# Antibody Fv variants against a DUF7660 domain-containing protein

The target was a DUF7660 domain-containing protein.

Target sequence: MNSLNDTTWVRTRADLVAYVQQLSQEALNPANGWENRSLDRYLEALGAWTDDMDGWFLNRGERAPEQPDWSLIADMLRAACFYE

Starting Fv, numbered sequentially along each chain: VH: EVQLVESGGGLVQPGGSLRLSCAASGFTFRFYRMNWVRQAPGKGLEWVGEIKTKTNGYTTHYAESVKGRFTISRDDSKNSLYLQMNSLKTEDTAVYYCARLLYRSGPSYSLSKSFDPWGQGTTVTVSS VL: DIVMTQTPLSLSVTPGQPASISCKSSQSFNDPSSLSQINWVLQKPGQSPQRLIYELSKRASGVPDRFSGSGSGTDFTLKISRVEAEDVGVYYCMQTLKGYTFGQGTKLEIK

A model of the two together, with the target as the first chain:
């Protein structure tokens, strides 16, 4: 089974479904450590990180892709838990 | 050395237009978001606008005070940033700086932002 | 918009003495991610602005260790432990959390 903090296993649509199901279960835990616990804060963070992701790729020696793969979508959804 | 050099400032009448340029060197320009910041005489710094990268679609954002009048563009093949200023007003009188947005990664997907470097500035005077 | 309010707007300091500049934000910064968006910028007389402090407390390259940044919530502080003549200029706090906004600036002078 796969850590929510490691998205590299998310390669297919089915993998993303499994990832989101795990994320949904973590959301039920009040001790989950999320910074963004309301829908409006989560969606704001999702948009903000998606907008800022160039920096994340650049610091990894990479360029942000023009089109997301399934793994990047998982990264966006995970970042939205914490990003501001 | 990482360097930004602005040019194109000058004297213009209200209602006029002016185009500023910012030449970048010493870094891979196309990877970085770029910003314009201005400083009216005797006043503080005011952010003007931002242009993002090709992979983001070169989207732009502007301060409310300039929206609809100013247009930021870039030419990654020339390592150049531009500011087209139309319908100029006397309150647009300022030194205009370009600045590179620099990111740093931290834990839990965090990304910090800062402006580094800044250019030397170019002066725009809007006066009758 | 997040408004950044600096105090004092002008500061006159005897060389060798400490200086402290306050910056207050209109919105709270309560976690490491948001706190990392607090910056300080220095503009020396006749020069363009330059990065001084980033990520709340980290000194930019070439900035002496007499400069320190700190804060949380809505209150942020830049301190200079021993002011030197080369420290003259205008200091701006800056946030990058939501857009980019600067404080009004604090002019530091030598008595």
């Amino acid at each position: 089974m796969n850590s929510l903090n490691d998205t590299t296993w998310v390669r297919t649509r089915a993998d993303l479904v499994a990832y989101v199901q795990q994320l949904s279960q973590e959301a039920l835990n009040p001790a989950n450590g999320w910074e963004n616990r309301s829908l409006d804060r989560y969606l704001e963070a999702l948009g903000a990180w998606t907008d800022d992701m160039d920096g994340w790729f650049l610091n990894r020696g990479e360029r942000a892709p023009e089109q997301p793969d399934w793994s990047l979508i998982a990264d966006m959804l995970r970042a939205a838990c914490f990003y501001e | 050395e990482v360097q930004l050099v602005e040019s194109g400032g000058g004297l213009v009448q209200p209602g006029g237009s002016l185009r500023l340029s910012c030449a970048a060197s010493g870094f891979t320009f196309r990877f970085y978001r770029m910003n314009w910041v201005r400083q009216a005489p005797g006043k503080g710094l005011e952010w003007v606008g931002e242009i993002k990268t090709k992979t983001n679609g070169y989207t732009t954002h502007y301060a409310e005070s300039v929206k609809g009048r100013f247009t930021i563009s870039r030419d990654d093949s020339k390592n150049s940033l531009y500011l087209q200023m139309n319908s100029l007003k006397t309150e647009d009188t300022a030194v205009y700086y370009c600045a590179r947005l620099l990111y740093r990664s931290g834990p839990s997907y965090s990304l910090s932002k800062s402006f580094d470097p800044w250019g030397q500035g170019t002066t725009v005077t809007v006066s009758s | 918009d997040i408004v950044m309010t600096q105090t004092p707007l002008s500061l006159s300091v005897t060389p060798g003495q400490p200086a402290s500049i306050s910056c207050k934000s209109s919105q709270s910064f309560n976690d490491p991610s948001s706190l990392s968006q607090i910056n300080w910028v220095l503009q020396k007389p006749g020069q363009s602005p330059q990065r001084l402090i980033y990520e709340l407390s980290k000194r930019a390259s070439g900035v002496p260790d007499r400069f320190s940044g700190s804060g949380s919530g809505t209150d942020f502080t830049l301190k200079i432990s021993r002011v030197e003549a080369e420290d003259v200029g205008v200091y701006y706090c800056m946030q990058t959390l939501k857009g980019y906004t600067f404080g009004q600036g604090t002019k530091l002078e030598i008595k």

Every structure and binding effect described here was computed rather than measured.

## Heavy-chain CDR3 and the target helices

Round 1 made the replacement heavy-chain S105→Y, at a serine that rested against target N59. Under this replacement, predicted affinity moved sharply downward from that of the starting design, which remained the parent sequence. The variant could not be placed reliably on the target, so no new contacts explained the result. The ring may have been too bulky for the site.

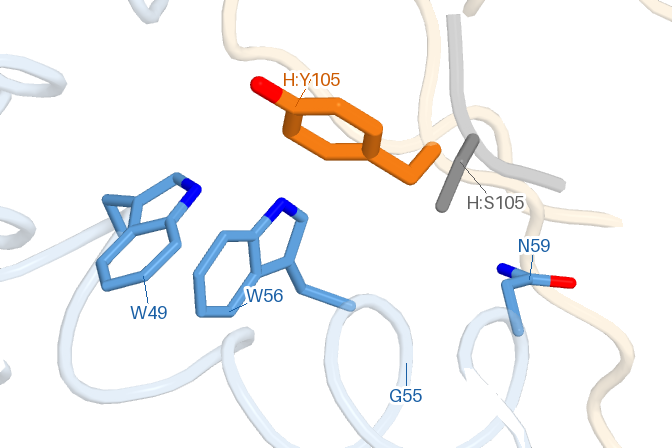
Heavy-chain S105→Y is overlaid on the parent pose, with the old side chain gray, the new one orange, and target W49, G55, W56 and N59 blue. Here and below, any dashes link polar atoms that lie close in one sampled model; some don't hold up in repeat predictions, and the text doesn't count them.

Round 2 tested heavy-chain Y103→K. The tyrosine lay against target D52 and G55 and hydrogen-bonded to D52. Applied to the parent sequence, the replacement was predicted to disfavor binding strongly. No dependable pose emerged. Although lysine could in principle pair with aspartate, it probably could not replace a flat ring over the helix surface left open by glycine.

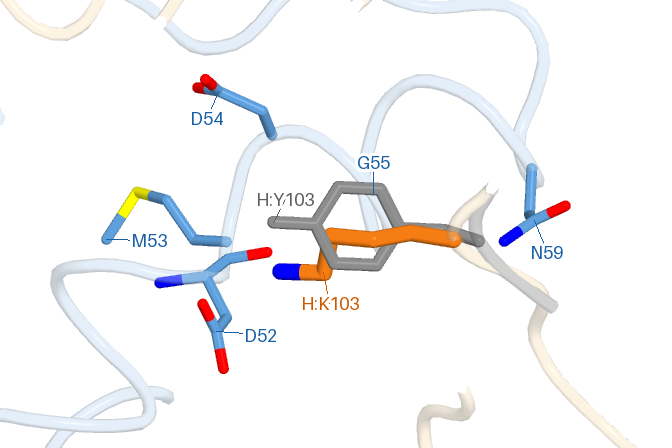
Heavy-chain Y103→K is overlaid on the parent pose near target D52, G55 and N59.

Round 3 introduced heavy-chain Y109→E. This tyrosine nestled among target W49, W56, D75, R78 and A79, hydrogen-bonding to D75 and, through its backbone, to W49. Against the parent sequence, the variant lost heavily on computed affinity. Its binding geometry was uncertain, but glutamate would plausibly sacrifice aromatic packing and bring negative charge toward target D75.

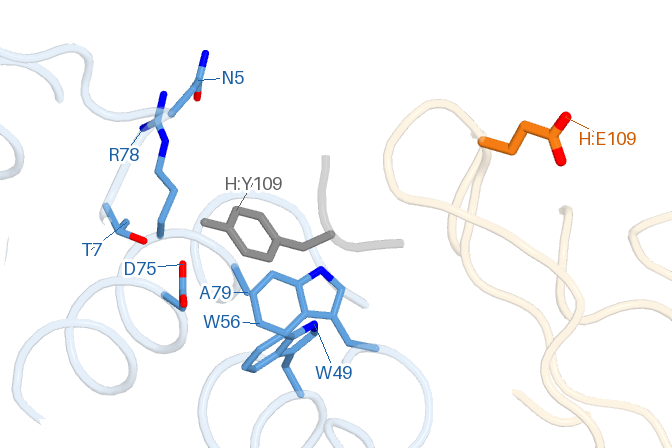
Heavy-chain Y109→E is overlaid on the parent pose among target W49, W56, D75, R78 and A79.

## Light-chain CDR1 and target E35 and E84

Round 4 made light-chain D31→S. The aspartate touched target E35 and sat near the negative charges of both E35 and E84. Our calculations indicated that the replacement greatly favored complex formation. Serine kept the E35 contact and hydrogen-bonded to E84, although heavy-chain T53 lost its bond to target D54. Exchanging a repelled carboxylate for a neutral hydrogen-bond donor likely explained the gain. This variant became the parent sequence.

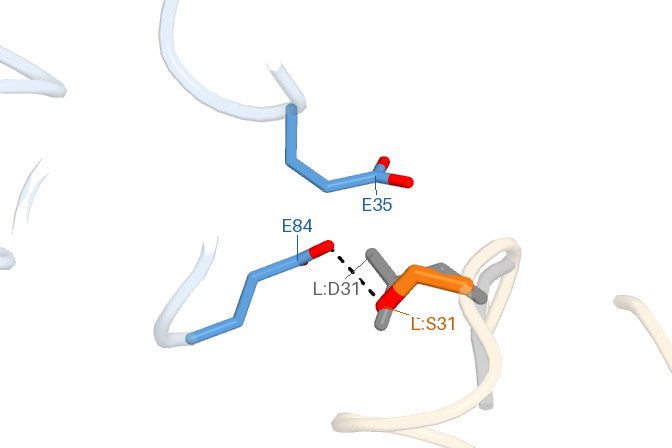
Light-chain D31→S is shown with target E35 and E84.

## The target helix from D51 to N59

Round 5 tested heavy-chain Y103→E. In the current parent, the tyrosine contacted target D52 and G55, and its backbone bonded to N59. Bearing glutamate, the binder was predicted to bind much less strongly. The G55 and N59 interactions survived, but packing on D52 disappeared, as did the salt bridge from heavy-chain R33 to target D54. Added bonds from heavy-chain T53 and T55 to D54 apparently could not offset trading the ring for an acid beside an acidic surface.

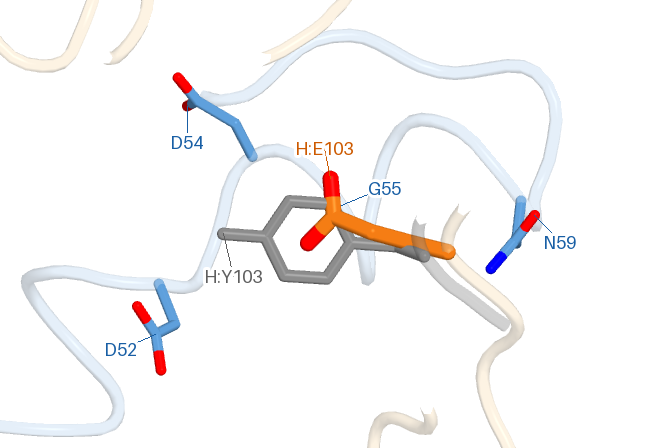
Heavy-chain Y103→E is shown with target D52, D54, G55 and N59.

Round 6 made heavy-chain S105→L, where serine touched target N59 and bonded to it through the backbone. With leucine, the modelled complex seemed more loosely bound. Both N59 interactions persisted, and leucine also reached target W56. The contacts did not explain the decline, though together with the tyrosine result it suggested a preference for a small residue.

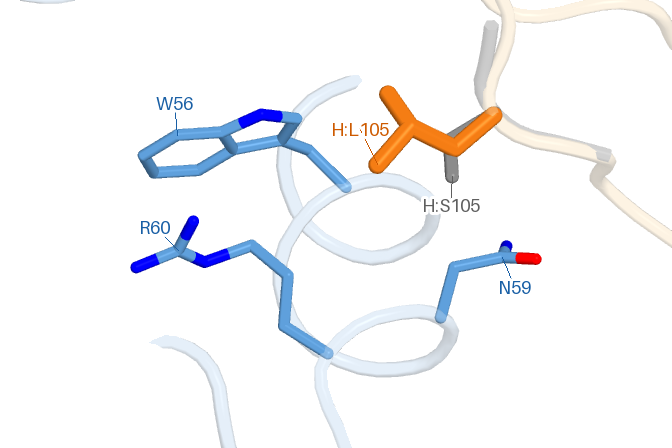
Heavy-chain S105→L is shown with target W56, N59 and R60.

Round 7 introduced heavy-chain R33→Y in CDR1. The arginine formed salt bridges with target D52 and D54 and a hydrogen bond to the D51 backbone. Under this replacement, predicted affinity moved downward. Tyrosine kept the D51 bond, touched D52 and D54 and hydrogen-bonded to D54, while heavy-chain K52 gained a salt bridge to target D52. Even so, this cluster of aspartates seemed better served by arginine's positive charge.

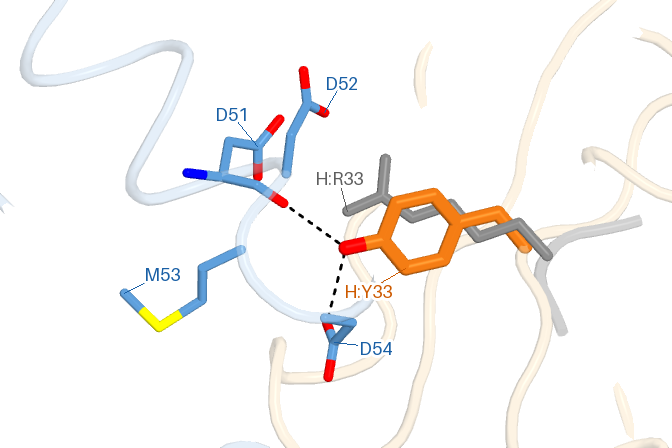
Heavy-chain R33→Y is shown with target D51, D52 and D54.

## The surface around target W49, W56 and Y83

Round 8 combined heavy-chain Y109→F/light-chain S34→M. The tyrosine lay by the target tryptophans and bonded to D75, while the serine only grazed target E84. Applied to the parent sequence, the pair strongly disfavored predicted binding. Phenylalanine retained most of the packing but lost the hydrogen bonds to target D75 and W49. Methionine stayed peripheral, and light-chain S31 and L97 lost their packing on target E35 and E84, respectively. The missing hydroxyl was a plausible cause, but this round could not separate the replacements.

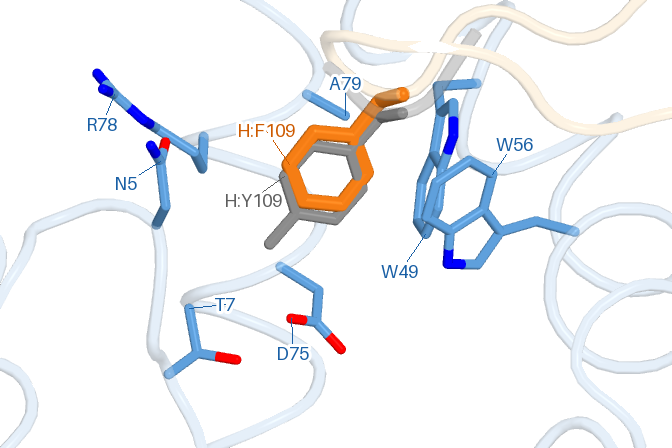
Heavy-chain Y109→F is shown with target W49, W56, D75, R78 and A79.

Round 9 paired heavy-chain Y103→V/L111→F. The tyrosine covered target D52 and G55, and the leucine touched target D52, W56 and Y83. Against the parent sequence, the variant lost by a wide margin on computed affinity. Valine reached only G55, whereas phenylalanine added target W49, M53 and G55 to leucine's contacts. Heavy-chain R33 lost its links to target D51 and D54. Redistributing bulk may have unseated the loops, though neither replacement could be blamed alone.

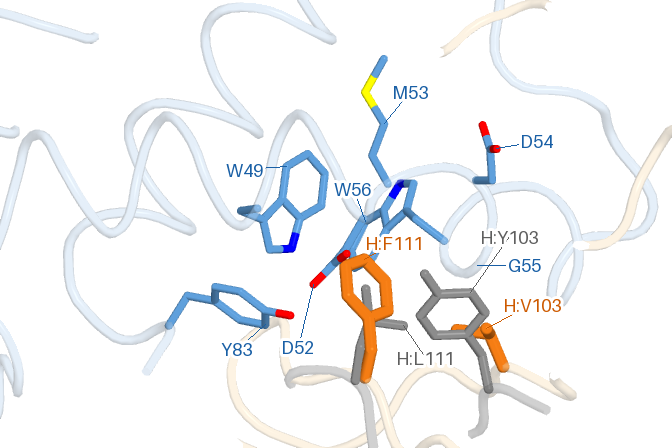
Heavy-chain Y103→V/L111→F is shown with target W49, D52, G55, W56 and Y83.

Round 10 tested heavy-chain S105→K/S110→G. The first serine contacted target N59, and the second just brushed target Y83. Our calculations indicated that the pair disfavored complex formation. Lysine preserved the N59 interactions and reached target W56, and glycine remained marginal to the interface. The contacts offered no clear cause; extra bulk at heavy-chain 105 or greater flexibility at 110 could have contributed.

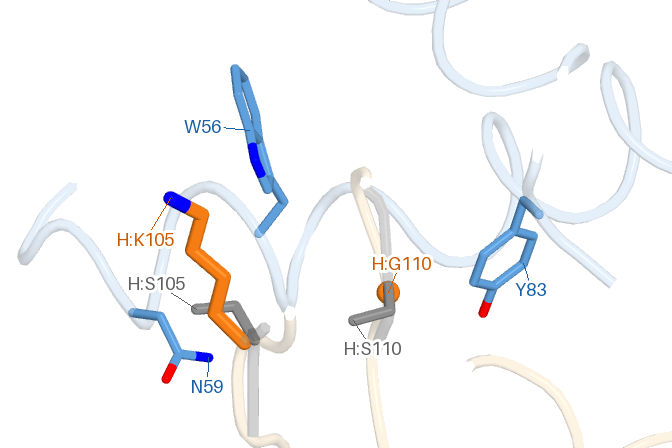
Heavy-chain S105→K/S110→G is shown with target W56, N59 and Y83.

Round 11 made heavy-chain Y109→F alone, at the tyrosine that met target W49, W56, D75, R78 and A79. Bearing phenylalanine, the binder was expected to bind far less strongly. The ring kept all these neighbors and the backbone still bonded to W49, but the hydrogen bond to D75 was gone. This pointed to the hydroxyl as a major contributor and showed that the light-chain replacement of round 8 was not needed for a large predicted loss.

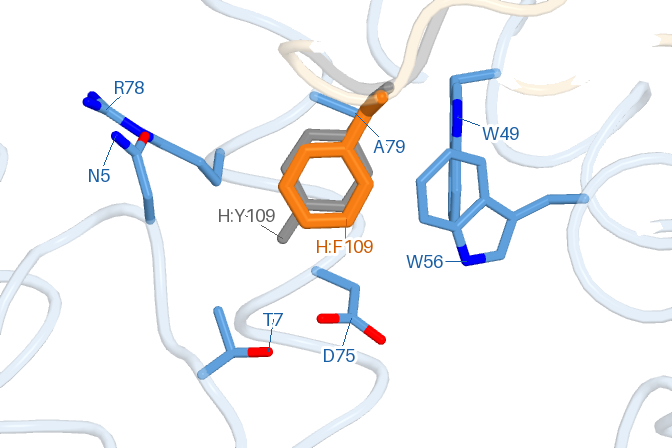
Heavy-chain Y109→F is shown among target W49, W56, D75, R78 and A79.

Round 12 introduced heavy-chain Y109→G at the same site between the target tryptophans and D75. With glycine, the modelled complex seemed much more loosely bound. The residue retained only its backbone bond to target W49, and heavy-chain Y103 and S105 lost their backbone bonds to target N59. The tyrosine therefore appeared both to fill its site and to help position the rest of the loop.

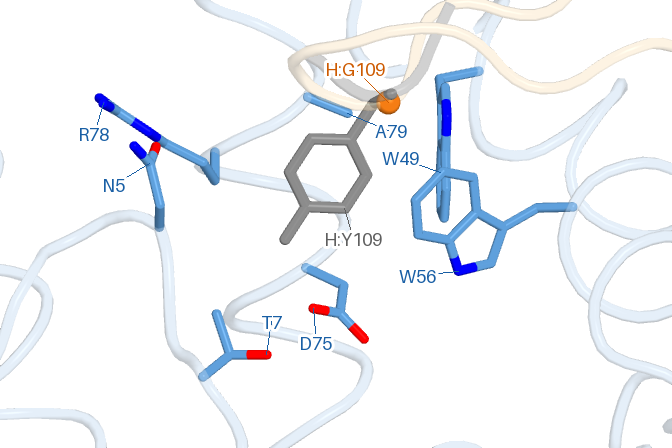
Heavy-chain Y109→G is shown with target W49, W56, D75, R78 and A79.

Round 13 tested heavy-chain L111→Y, where leucine fitted against target D52, W56 and Y83. Under this replacement, predicted affinity fell steeply. No trustworthy pose was available for reading contacts. Crowding by an aromatic ring was a reasonable inference, consistent with the phenylalanine-containing variant of round 9.

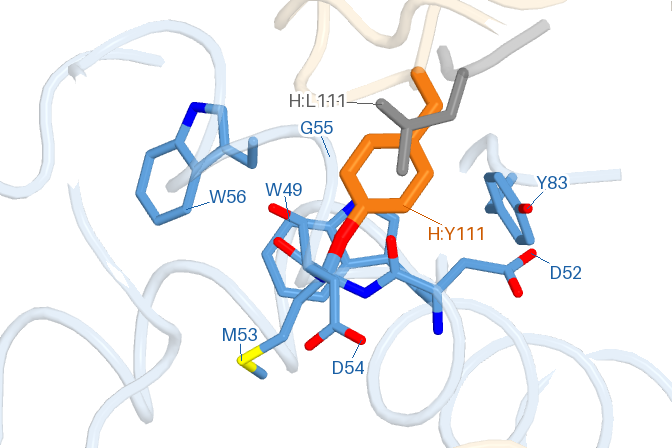
Heavy-chain L111→Y is shown with target W49, D52, W56 and Y83.

## Contacts near target N59, R63, F82 and E84

Round 14 combined heavy-chain S105→Q/light-chain S31→T. The heavy-chain serine contacted target N59, while the light-chain serine touched target E35 and bonded to E84. Applied to the parent sequence, the pair was computed to disfavor binding. Those interactions all remained, with glutamine adding packing on target W56 and threonine on E84. The contacts left the loss unexplained, although it again accompanied a larger residue at heavy-chain 105.

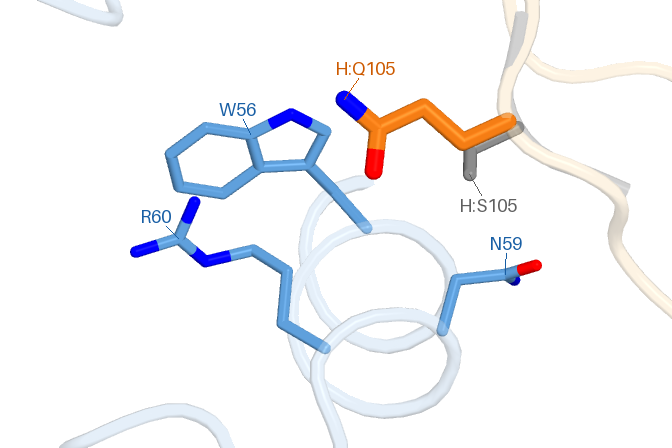
Heavy-chain S105→Q is shown with target W56, N59 and R60.

Round 15 made heavy-chain F31→D in CDR1, where phenylalanine leaned on target L58 and R63. Against the parent sequence, the variant won on predicted affinity. Aspartate still touched L58 and formed a salt bridge with R63. Heavy-chain R30 and T55 also settled against R63, and T55 against target A64. Charge pairing probably suited this spot better than aromatic bulk. The variant became the parent sequence, retaining light-chain S31.

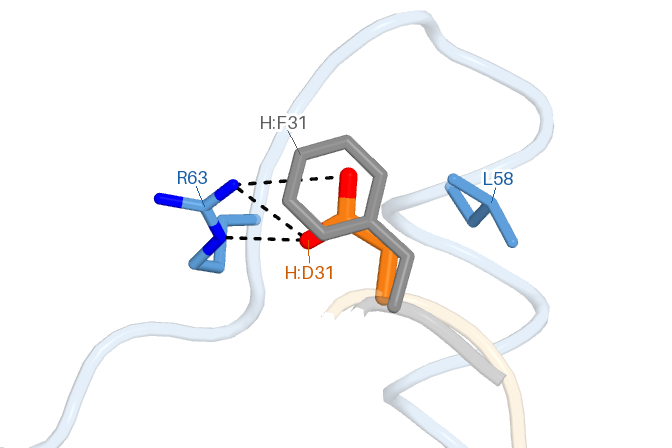
Heavy-chain F31→D is shown with target L58 and R63.

Round 16 paired heavy-chain S108→N/light-chain P32→W. The serine lay against target F82, and the proline made only glancing contact with target E35. Our calculations indicated that the pair favored complex formation. Asparagine kept the F82 contact, while tryptophan found no persistent partner on the target. The contacts did not reveal why the pair helped or which replacement mattered. Both were carried into the parent sequence.

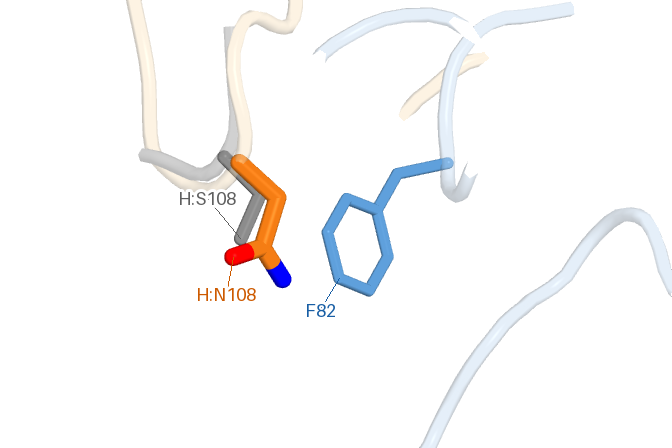
Heavy-chain S108→N is shown with target F82.

Round 17 tested heavy-chain R30→S/light-chain N30→S. The arginine touched the similarly charged target R63, and the asparagine had no lasting target contact. Bearing both serines, the binder was predicted to bind with about unchanged strength. Heavy-chain S30 scarcely reached R63, light-chain S30 stayed unengaged, and heavy-chain N56 lost a hydrogen bond to target D51. Relief of repulsion may have balanced the lost interactions. The parent sequence was kept.

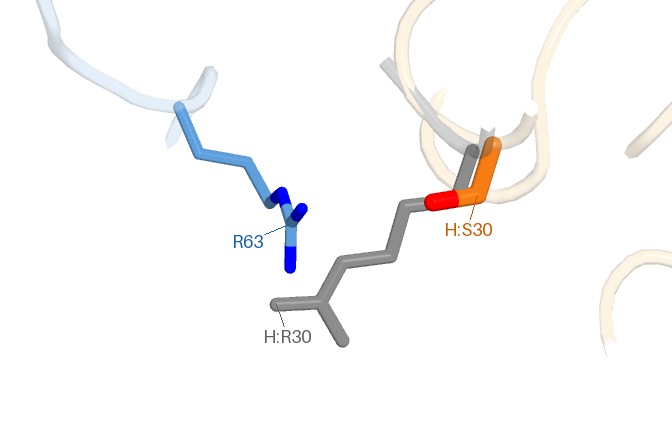
Heavy-chain R30→S is shown with target R63.

Round 18 introduced heavy-chain N108→F/Y109→Q. The asparagine touched target F82, and the tyrosine occupied the site lined by target W49, W56, D75, R78 and A79. With both replacements, the modelled complex seemed far more loosely bound. Phenylalanine contacted target N5 and F82. Glutamine kept much of the packing and the bonds to D75 and W49, adding one to the N5 backbone. A D75 bond without an aromatic ring may have been insufficient, although the phenylalanine could also have carried a cost.

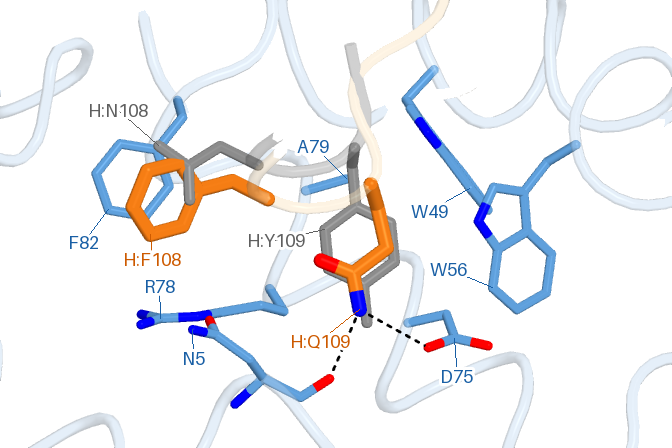
Heavy-chain N108→F/Y109→Q is shown with target N5, W49, W56, D75 and F82.

## The whole interface

The best design came from round 16 and carried heavy-chain F31→D/S108→N and light-chain D31→S/P32→W. Its predicted binding was far better than that of the starting Fv.

Final sequence: VH: EVQLVESGGGLVQPGGSLRLSCAASGFTFRDYRMNWVRQAPGKGLEWVGEIKTKTNGYTTHYAESVKGRFTISRDDSKNSLYLQMNSLKTEDTAVYYCARLLYRSGPNYSLSKSFDPWGQGTTVTVSS VL: DIVMTQTPLSLSVTPGQPASISCKSSQSFNSWSSLSQINWVLQKPGQSPQRLIYELSKRASGVPDRFSGSGSGTDFTLKISRVEAEDVGVYYCMQTLKGYTFGQGTKLEIK

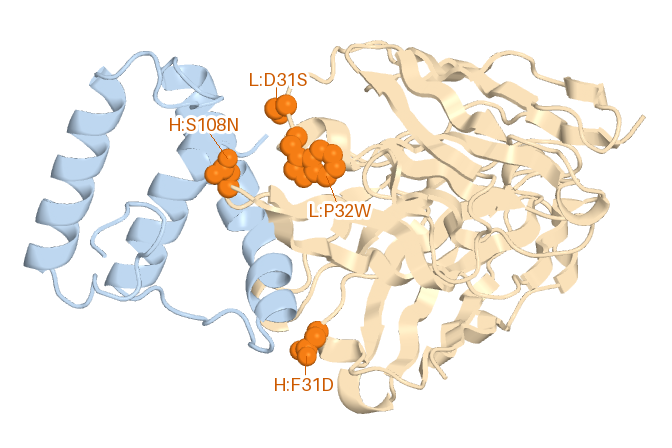
The final complex is shown with the target pale blue, the binder pale orange, and side chains that differ from the start as orange spheres.

The predictions favored an interface built on heavy-chain CDR3. Heavy-chain 109 called for tyrosine, with its ring against target W49 and W56 and its hydroxyl bonded to D75. Tyrosine was also preferred at heavy-chain 103, over target D52 and G55, as were leucine at heavy-chain 111 and a small serine at heavy-chain 105.

Around that core, the calculations favored matching local charge: arginine at heavy-chain 33 for target D52 and D54, aspartate at heavy-chain 31 for target R63, and neutral serine at light-chain 31 beside target E35 and E84. Heavy-chain K52 and K113 supplied further salt bridges but were never varied, and heavy-chain N108 and light-chain W32 were supported only as a pair.

The predictions argued against placing acids beside the target's acidic patches, giving up either the ring or the hydroxyl of heavy-chain Y109, and enlarging heavy-chain 105 or 111. At those last two positions, variants that touched more of the target were still predicted to bind less well.